The target is the ribosomal silencing factor RsfS from Jeotgalibaca ciconiae.

Target sequence: MDKQIGGNNILNSEEILEVVVKAADDKLAEDIMVLDVRGLTSLGDYFVVMNGRNERQMGAIIDGIVEAAHKNKIAIKNQEGKDSGSWTLLDLTDVIVHVFSSSDRSYYNLEKLWSDAPLVDISGMVSE

Starting minibinder sequence: SEYEVVETVEGPAGSKYAEILYQGLARQVAREAEEDGEEVYILAFYENGYLIAQKFRKKRKNQ

Predicted structure:
Amino acid sequence: MDKQIGGNNILNSEEILEVVVKAADDKLAEDIMVLDVRGLTSLGDYFVVMNGRNERQMGAIIDGIVEAAHKNKIAIKNQEGKDSGSWTLLDLTDVIVHVFSSSDRSYYNLEKLWSDAPLVDISGMVSE
Amino acid sequence: SEYEVVETVEGPAGSKYAEILYQGLARQVAREAEEDGEEVYILAFYENGYLIAQKFRKKRKNQ
């Protein structure tokens, strides 16, 4: 009987968060911010917000995160807004990733809408 | 007509986009009304396959 105790192979939301942030930083995503939304919504545990400089970089960031998720056996439940060049949402269940263009990040302003969410310190997850 | 729309968010019905925008706007309105004493409220409805949420603020009287 195989065991479901192999939970050592299942990343928790903080581990998923680290995989995502490191992959985004590797692709030079700009202004990565993490909102802790636990207890505020059932939509996820963390919102990871960032922008790319242009559509090509946005694509590279998204592909890098998708590749990192696959390598770490993190399921991608859904993806919205692919190829829009505006806002791509990657739903990793516990972690919801938001990759914006710079102008659309300012327009939608998720950080303001969710300003009661504490910010997570990601300094240990990104290059200085 | 005592109130005017000051912010609108929208997204496809059932999309996570729409839910995140709606819940975020609802949280903003709640903070403004309850903590800051602003005369604001939110209404949401479905139209043509979209969830639409609107923030209303009481119109200011002249002078």
């Amino acid at each position: 009987m195989d065991k479901q105790i192999g939970g050592n192979n299942i990343l928790n939301s903080e581990e998923i968060l680290e995989v995502v942030v490191k992959a985004a930083d590797d692709k030079l995503a700009e202004d990565i911010m993490v909102l802790d939304v636990r207890g505020l919504t059932s939509l996820g545990d963390y919102f990871v917000v960032m922008n790319g400089r242009n559509e090509r970089q946005m694509g590279a960031i998204i592909d890098g995160i998708v590749e990192a998720a696959h390598k770490n056996k993190i399921a991608i439940k859904n993806q919205e807004g692919k190829d829009s060049g505006s806002w791509t949402l990657l739903d990793l269940t516990d972690v919801i990733v938001h990759v914006f263009s710079s102008s659309d990040r300012s327009y939608y302003n998720l950080e303001k809408l969710w300003s009661d969410a504490p910010l997570v310190d990601i300094s240990g997850m990104v290059s200085e | 007509s005592e109130y005017e729309v000051v912010e609108t968010v929208e997204g496809p019905a059932g999309s996570k986009y729409a839910e995140i925008l709606y819940q975020g706007l609802a949280r903003q309105v709640a903070r403004e009304a309850e903590e800051d004493g602003e005369e604001v409220y939110i209404l949401a409805f479905y139209e043509n396959g979209y969830l639409i949420a609107q923030k209303f603020r009481k119109k200011r009287k002249n002078q």

All structures here are computed models, and the binding outcomes drawn from them are predictions, not measurements.

## Step 1: Q28L

Q28L, in the binder's first helix, gives a large predicted loss. The glutamine only grazes target K112 and L113, whereas leucine rests against K112. A polar group is lost beside a lysine, but the contacts do not explain so steep a drop. The starting design is retained.

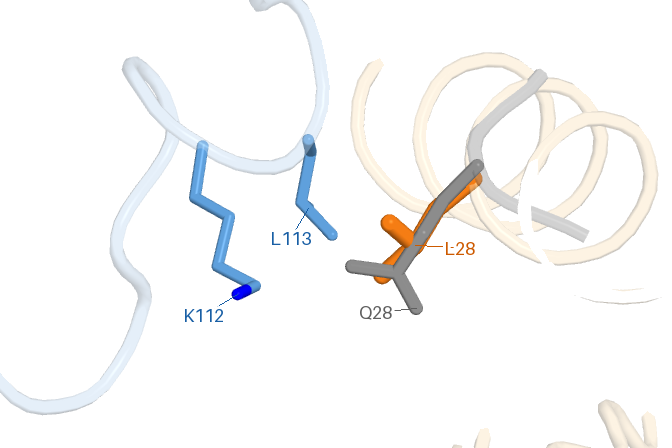
Q28L near target K112 and L113, with the old side chain in gray, the new one in orange and target residues in blue. These views use one predicted model apiece and draw its polar contacts as dashes; the text follows the consensus of the predictions, so the two can differ.

## Step 2: L21K

A large predicted loss follows L21K, in the same helix. Both side chains lie against target W87 and Y108, but lysine brings a charge to an aromatic patch that probably suits leucine better. Binder Y17 also loses its hold on target E80, although binder S15 gains a hydrogen bond there. Leucine stays.

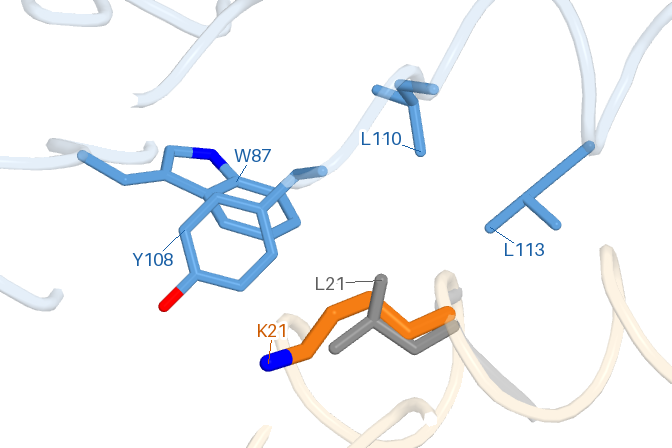
L21K with target W87, Y108, L110 and L113.

## Step 3: Y17M

Y17M, early in the helix, yields a predicted gain. Methionine gives up the tyrosine's hydrogen bonds to the backbone of target G81 and W87, keeps the backbone hydrogen bond to target E80, and adds T88 to its packing against E80, W87 and L89. A flexible nonpolar chain may fit this strand surface better than a rigid ring. This becomes the best design so far.

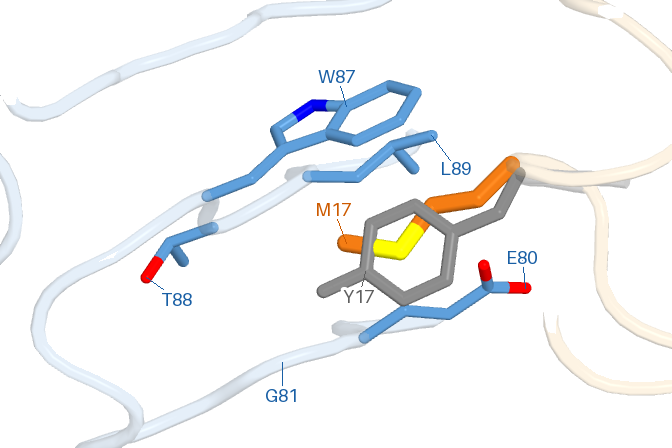
Y17M with target E80, G81, W87, T88 and L89.

## Step 4: S15A

In the loop before the helix, S15A produces a predicted loss. Serine only brushes target E80, while alanine forms a backbone hydrogen bond to it, and binder E10 gains another to target Y107. These additions do not account for the loss; the serine hydroxyl may help shape the loop. The substitution is dropped.

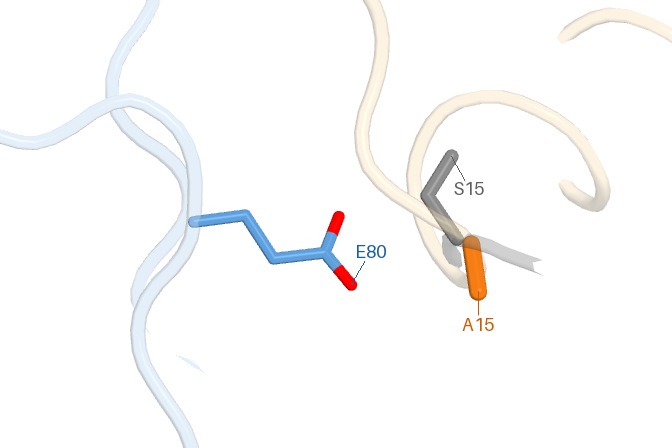
S15A beside target E80.

## Step 5: Q28E/R31G

The helix substitutions Q28E/R31G leave predicted binding essentially unchanged. Glutamate replaces a faint contact with a salt bridge to target K112, while glycine forfeits the arginine's hydrogen bond to target S115 and salt bridge to D116. One charge pair may offset the other, but the effects are not separated. Neither is carried forward.

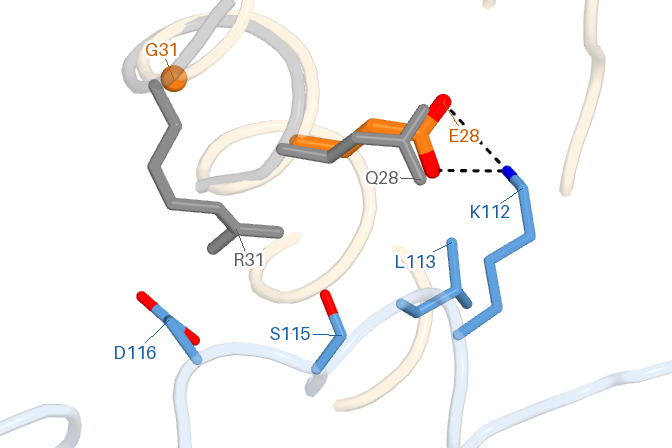
Q28E/R31G with target K112, L113, S115 and D116.

## Step 6: S15A/R27K

Combining the loop and helix substitutions S15A/R27K brings a large predicted loss. Alanine again bonds to target E80 through its backbone. Lysine preserves the arginine's contacts with target L40 and W114 but misses the salt bridge to D116, and binder R31 loses its hydrogen bond to target S115. Since S15A alone costs less, arginine's longer reach and broader charged group probably matter at position 27. The pair is discarded.

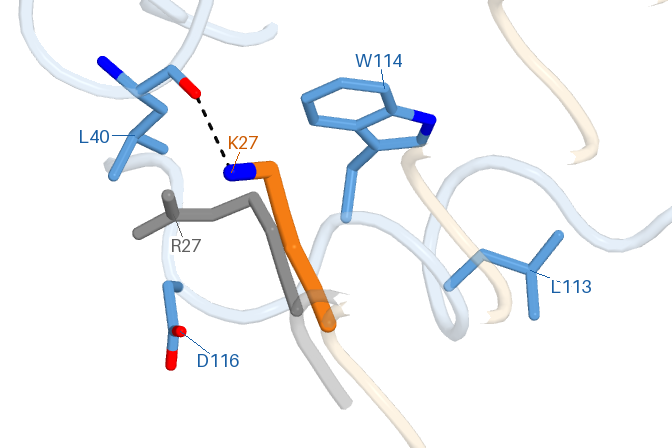
R27K with target L40, L113, W114 and D116.

## Step 7: L25R

With L25R, in the middle of the helix, the predicted loss is large. Leucine sits against target L113, which arginine scarcely reaches. Binder Q28 and R31 pick up contacts around target K112 and L113, but these apparently cannot make up for a disrupted hydrophobic pairing. L25 is kept.

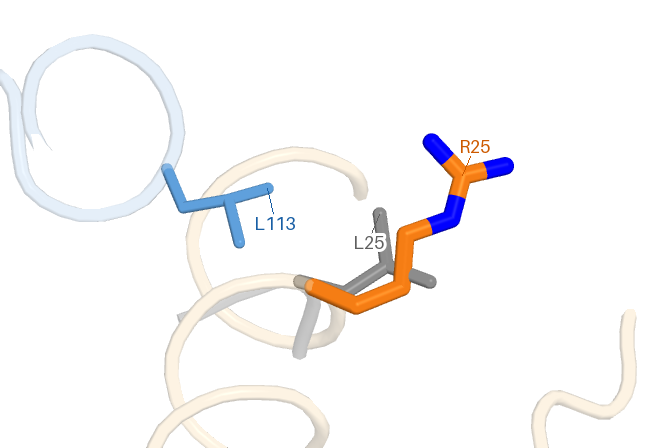
L25R beside target L113.

## Step 8: Q23K

Q23K, also in the helix, makes no appreciable difference to the prediction. Lysine loses the glutamine's hydrogen bond to target T41, yet still lies along target L43 and W114. That bond therefore seems dispensable when the packing survives. The best design so far keeps its glutamine.

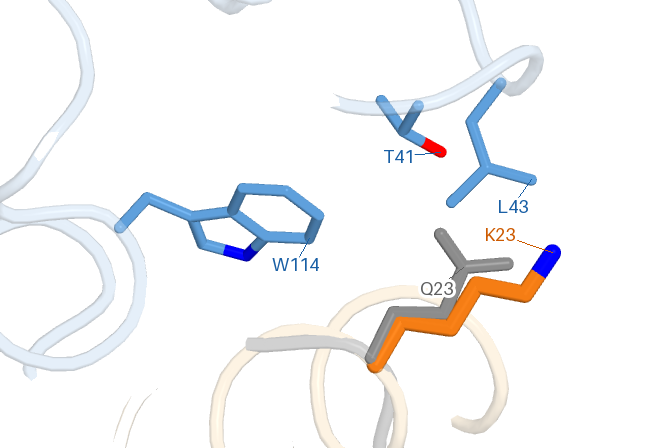
Q23K with target T41, L43 and W114.

## Step 9: K16R/G24I

K16R/G24I, both in the helix, results in a large predicted loss. Arginine retains the lysine's salt bridge to target D91, and isoleucine presses against target L110, L113 and W114 where glycine made little contact. Meanwhile binder M17, E19 and I20 lose packing with target T88, L43 and F47, respectively. Added bulk at position 24 could displace the helix, though neither substitution is tested alone. Both are set aside.

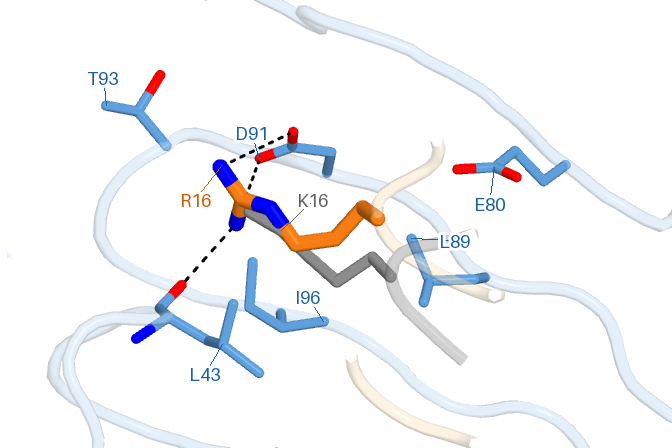
K16R with target L43, E80, L89, D91, T93 and I96.

## Step 10: I20Y/L25V

The helix pair I20Y/L25V incurs a large predicted loss. Like isoleucine, tyrosine touches target L43 and F47, but it extends to L89, I96 and H98 and hydrogen-bonds to the L43 backbone. Valine still meets target L113, while binder Q23 loses contact with target L43. The ring may crowd its pocket, or valine may suit the helix poorly. Neither is adopted.

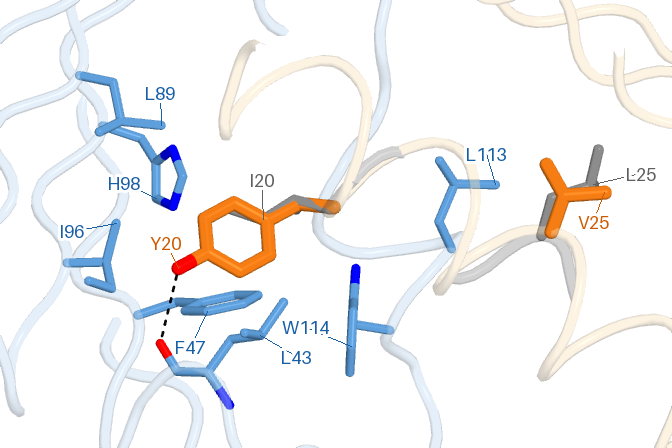
I20Y/L25V with target L43, F47, L89, I96, H98, L113 and W114.

## Step 11: I20V/Q28L

The helix pair I20V/Q28L delivers a predicted gain. Valine keeps the contact with target F47 and the backbone hydrogen bond to W114, while trading packing against L43 and W114 for H98 and L110. Leucine again meets target K112, and binder K16 now rests on target L43. The smaller valine may let the helix settle more closely. Q28L was unfavorable in step 1, but the background has changed, so credit cannot be assigned to either alone. Both join Y17M in the best design so far.

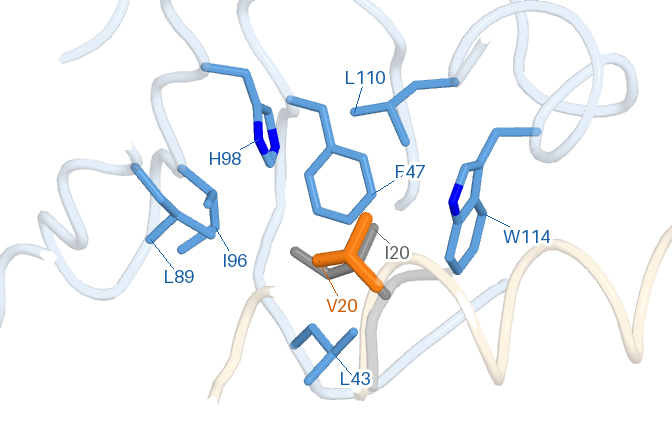
I20V with target L43, F47, L89, I96, H98, L110 and W114.

## Step 12: E7Q/S15N

E7Q/S15N, in the binder's first strand and the following loop, leads to a large predicted loss. Glutamine loses the glutamate's faint contact with target K112 and L113, and asparagine remains as marginal to target E80 as serine. Such small changes leave the result unexplained, although removing a negative charge near target K112 could contribute. The pair is dropped.

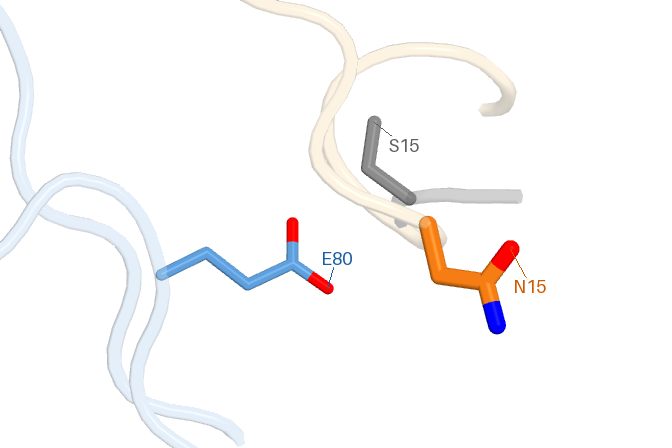
S15N beside target E80.

## Step 13: L25V

On its own, L25V causes a large predicted loss. Leucine now only skims target L113 and valine makes firmer contact, so lost packing at this interface is an unlikely cause. Valine's branching close to the backbone may instead strain the helix, which could also contribute in step 10. Leucine remains.

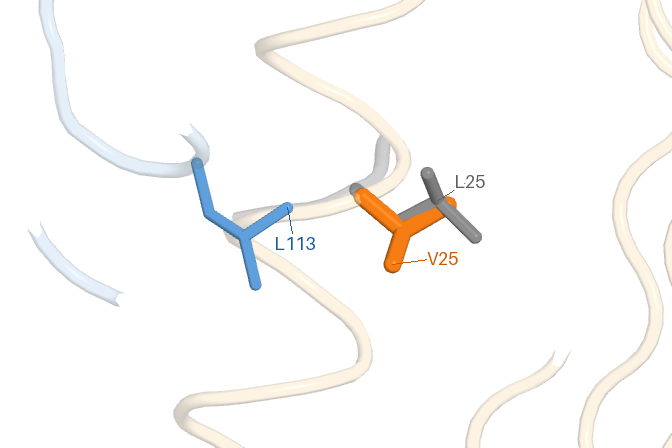
L25V beside target L113.

## Step 14: E19Q

The prediction holds steady with E19Q. At this helix position, glutamate and glutamine both lean on target L43, suggesting that the charge matters little to this nonpolar neighbor. The substitution is not taken up.

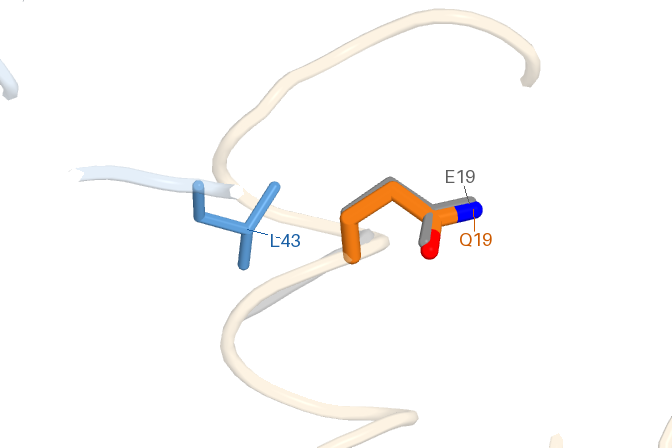
E19Q beside target L43.

## Step 15: M17L

M17L is about neutral for predicted binding. Leucine maintains the contacts with target E80, W87 and L89 but not T88, and binder V20 gains a contact with target W87. Either medium-sized nonpolar chain seems to serve, so reaching T88 is probably not essential. Methionine stays.

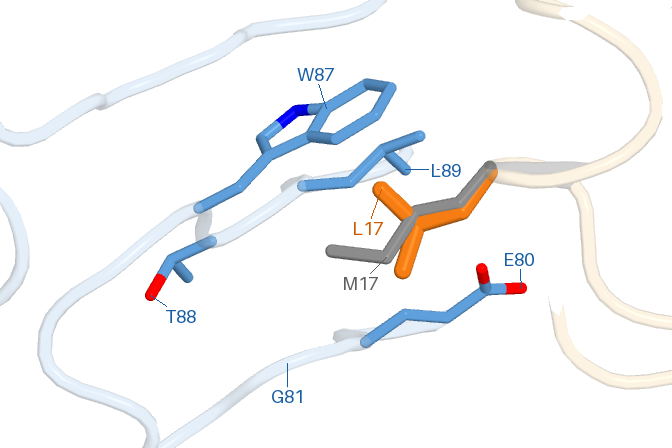
M17L with target E80, G81, W87, T88 and L89.

## Step 16: R31Y

Farther along the helix, R31Y gives a large predicted loss. Arginine's hydrogen bond to target S115 and salt bridge to D116 disappear, and tyrosine finds no stable partner. Glycine loses the same interactions without a net penalty in step 5, so either Q28E compensates there or the bulky ring carries its own cost here. R31 is retained.

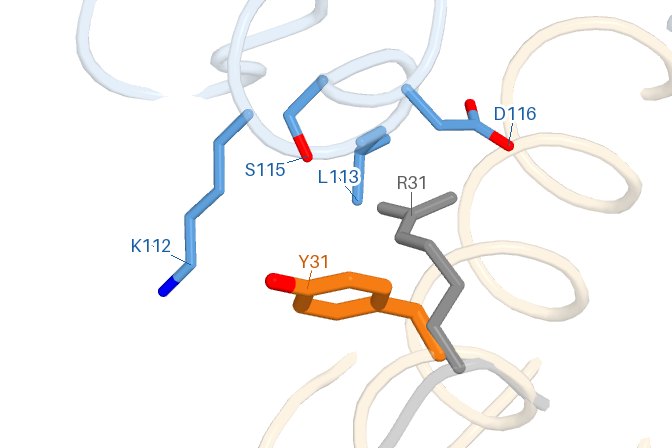
R31Y with target K112, L113, S115 and D116.

## Step 17: S15H

S15H, back in the loop, registers a predicted loss. As with alanine, a backbone hydrogen bond to target E80 appears, and binder V9 and E10 engage target Y108 and Y107. Binder K16, however, loses packing against target L43 and D91. Replacing serine may rearrange the loop unfavorably despite the new contacts, and serine stays.

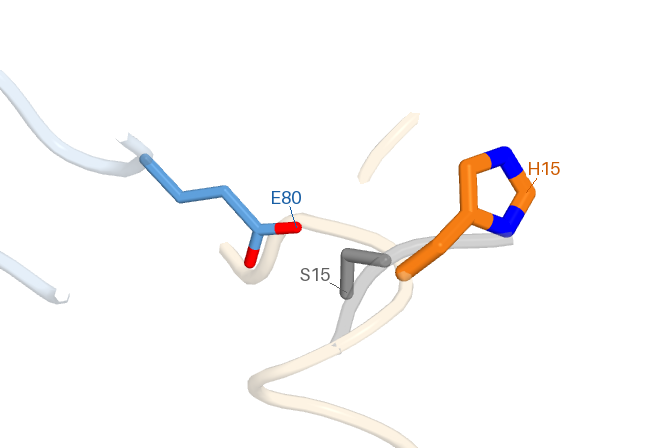
S15H beside target E80.

## Step 18: V20I/Q23E

V20I/Q23E, both in the helix, shows neither a predicted gain nor a loss. Isoleucine keeps target F47 and L110 and exchanges H98 for W114. Glutamate preserves the hydrogen bond to target T41, but both it and binder K16 lose contact with target L43. Either small branched residue appears workable at position 20, although the paired substitution could mask a difference. Neither is carried forward.

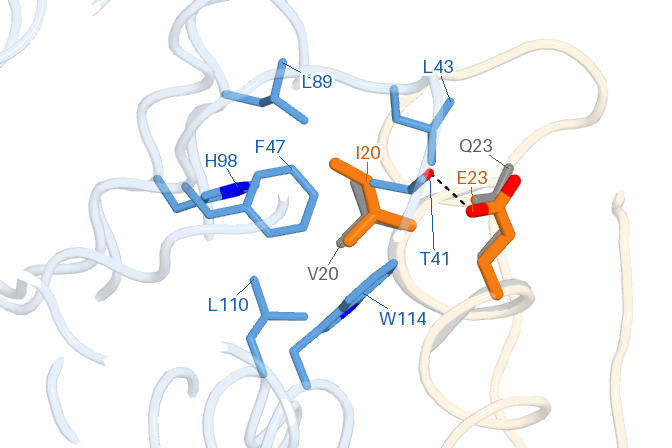
V20I/Q23E with target T41, L43, F47, L89, H98, L110 and W114.

## The resulting design

The best design overall comes from step 11 and carries Y17M/I20V/Q28L. It shows a predicted gain over the start, and its interface is modeled with confidence.

Final sequence: SEYEVVETVEGPAGSKMAEVLYQGLARLVAREAEEDGEEVYILAFYENGYLIAQKFRKKRKNQ

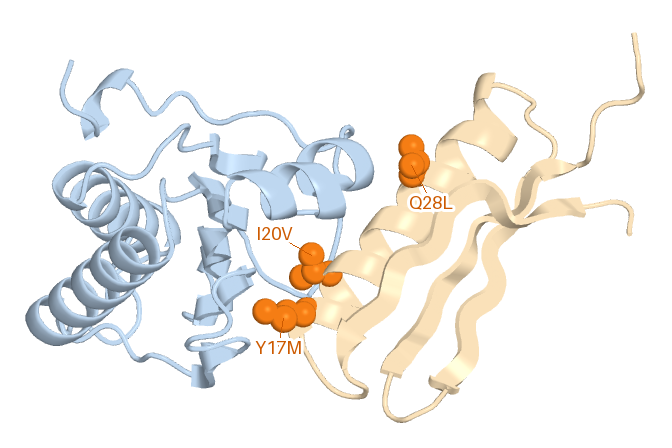
The final complex, with the target in pale blue, the binder in pale orange and side chains that differ from the start as orange spheres.

The predictions favor a binder helix with a compact hydrophobic center: methionine or leucine at position 17 against target W87 and L89, valine or isoleucine at 20 against target F47 and L110, and leucine at 21 against target W87 and Y108. Positive side chains flank this center, with binder K16 pairing with target D91, and binder R27 and R31 with target D116. The models also prefer serine at binder position 15 and leucine at 25, despite their sparse contacts. Binder positions 19 and 23 tolerate the long polar alternatives tried, while the value of leucine at 28 appears to depend on its context.

The predictions argue against positive charge at binder positions 21 and 25, valine at 25, lysine at 27 and tyrosine at 31. Extra bulk at 20 or 24 is also suspect, though tested only in pairs. On this target, they favor side chains that fit the hydrophobic surface and preserve the flanking salt bridges over those that merely add contacts.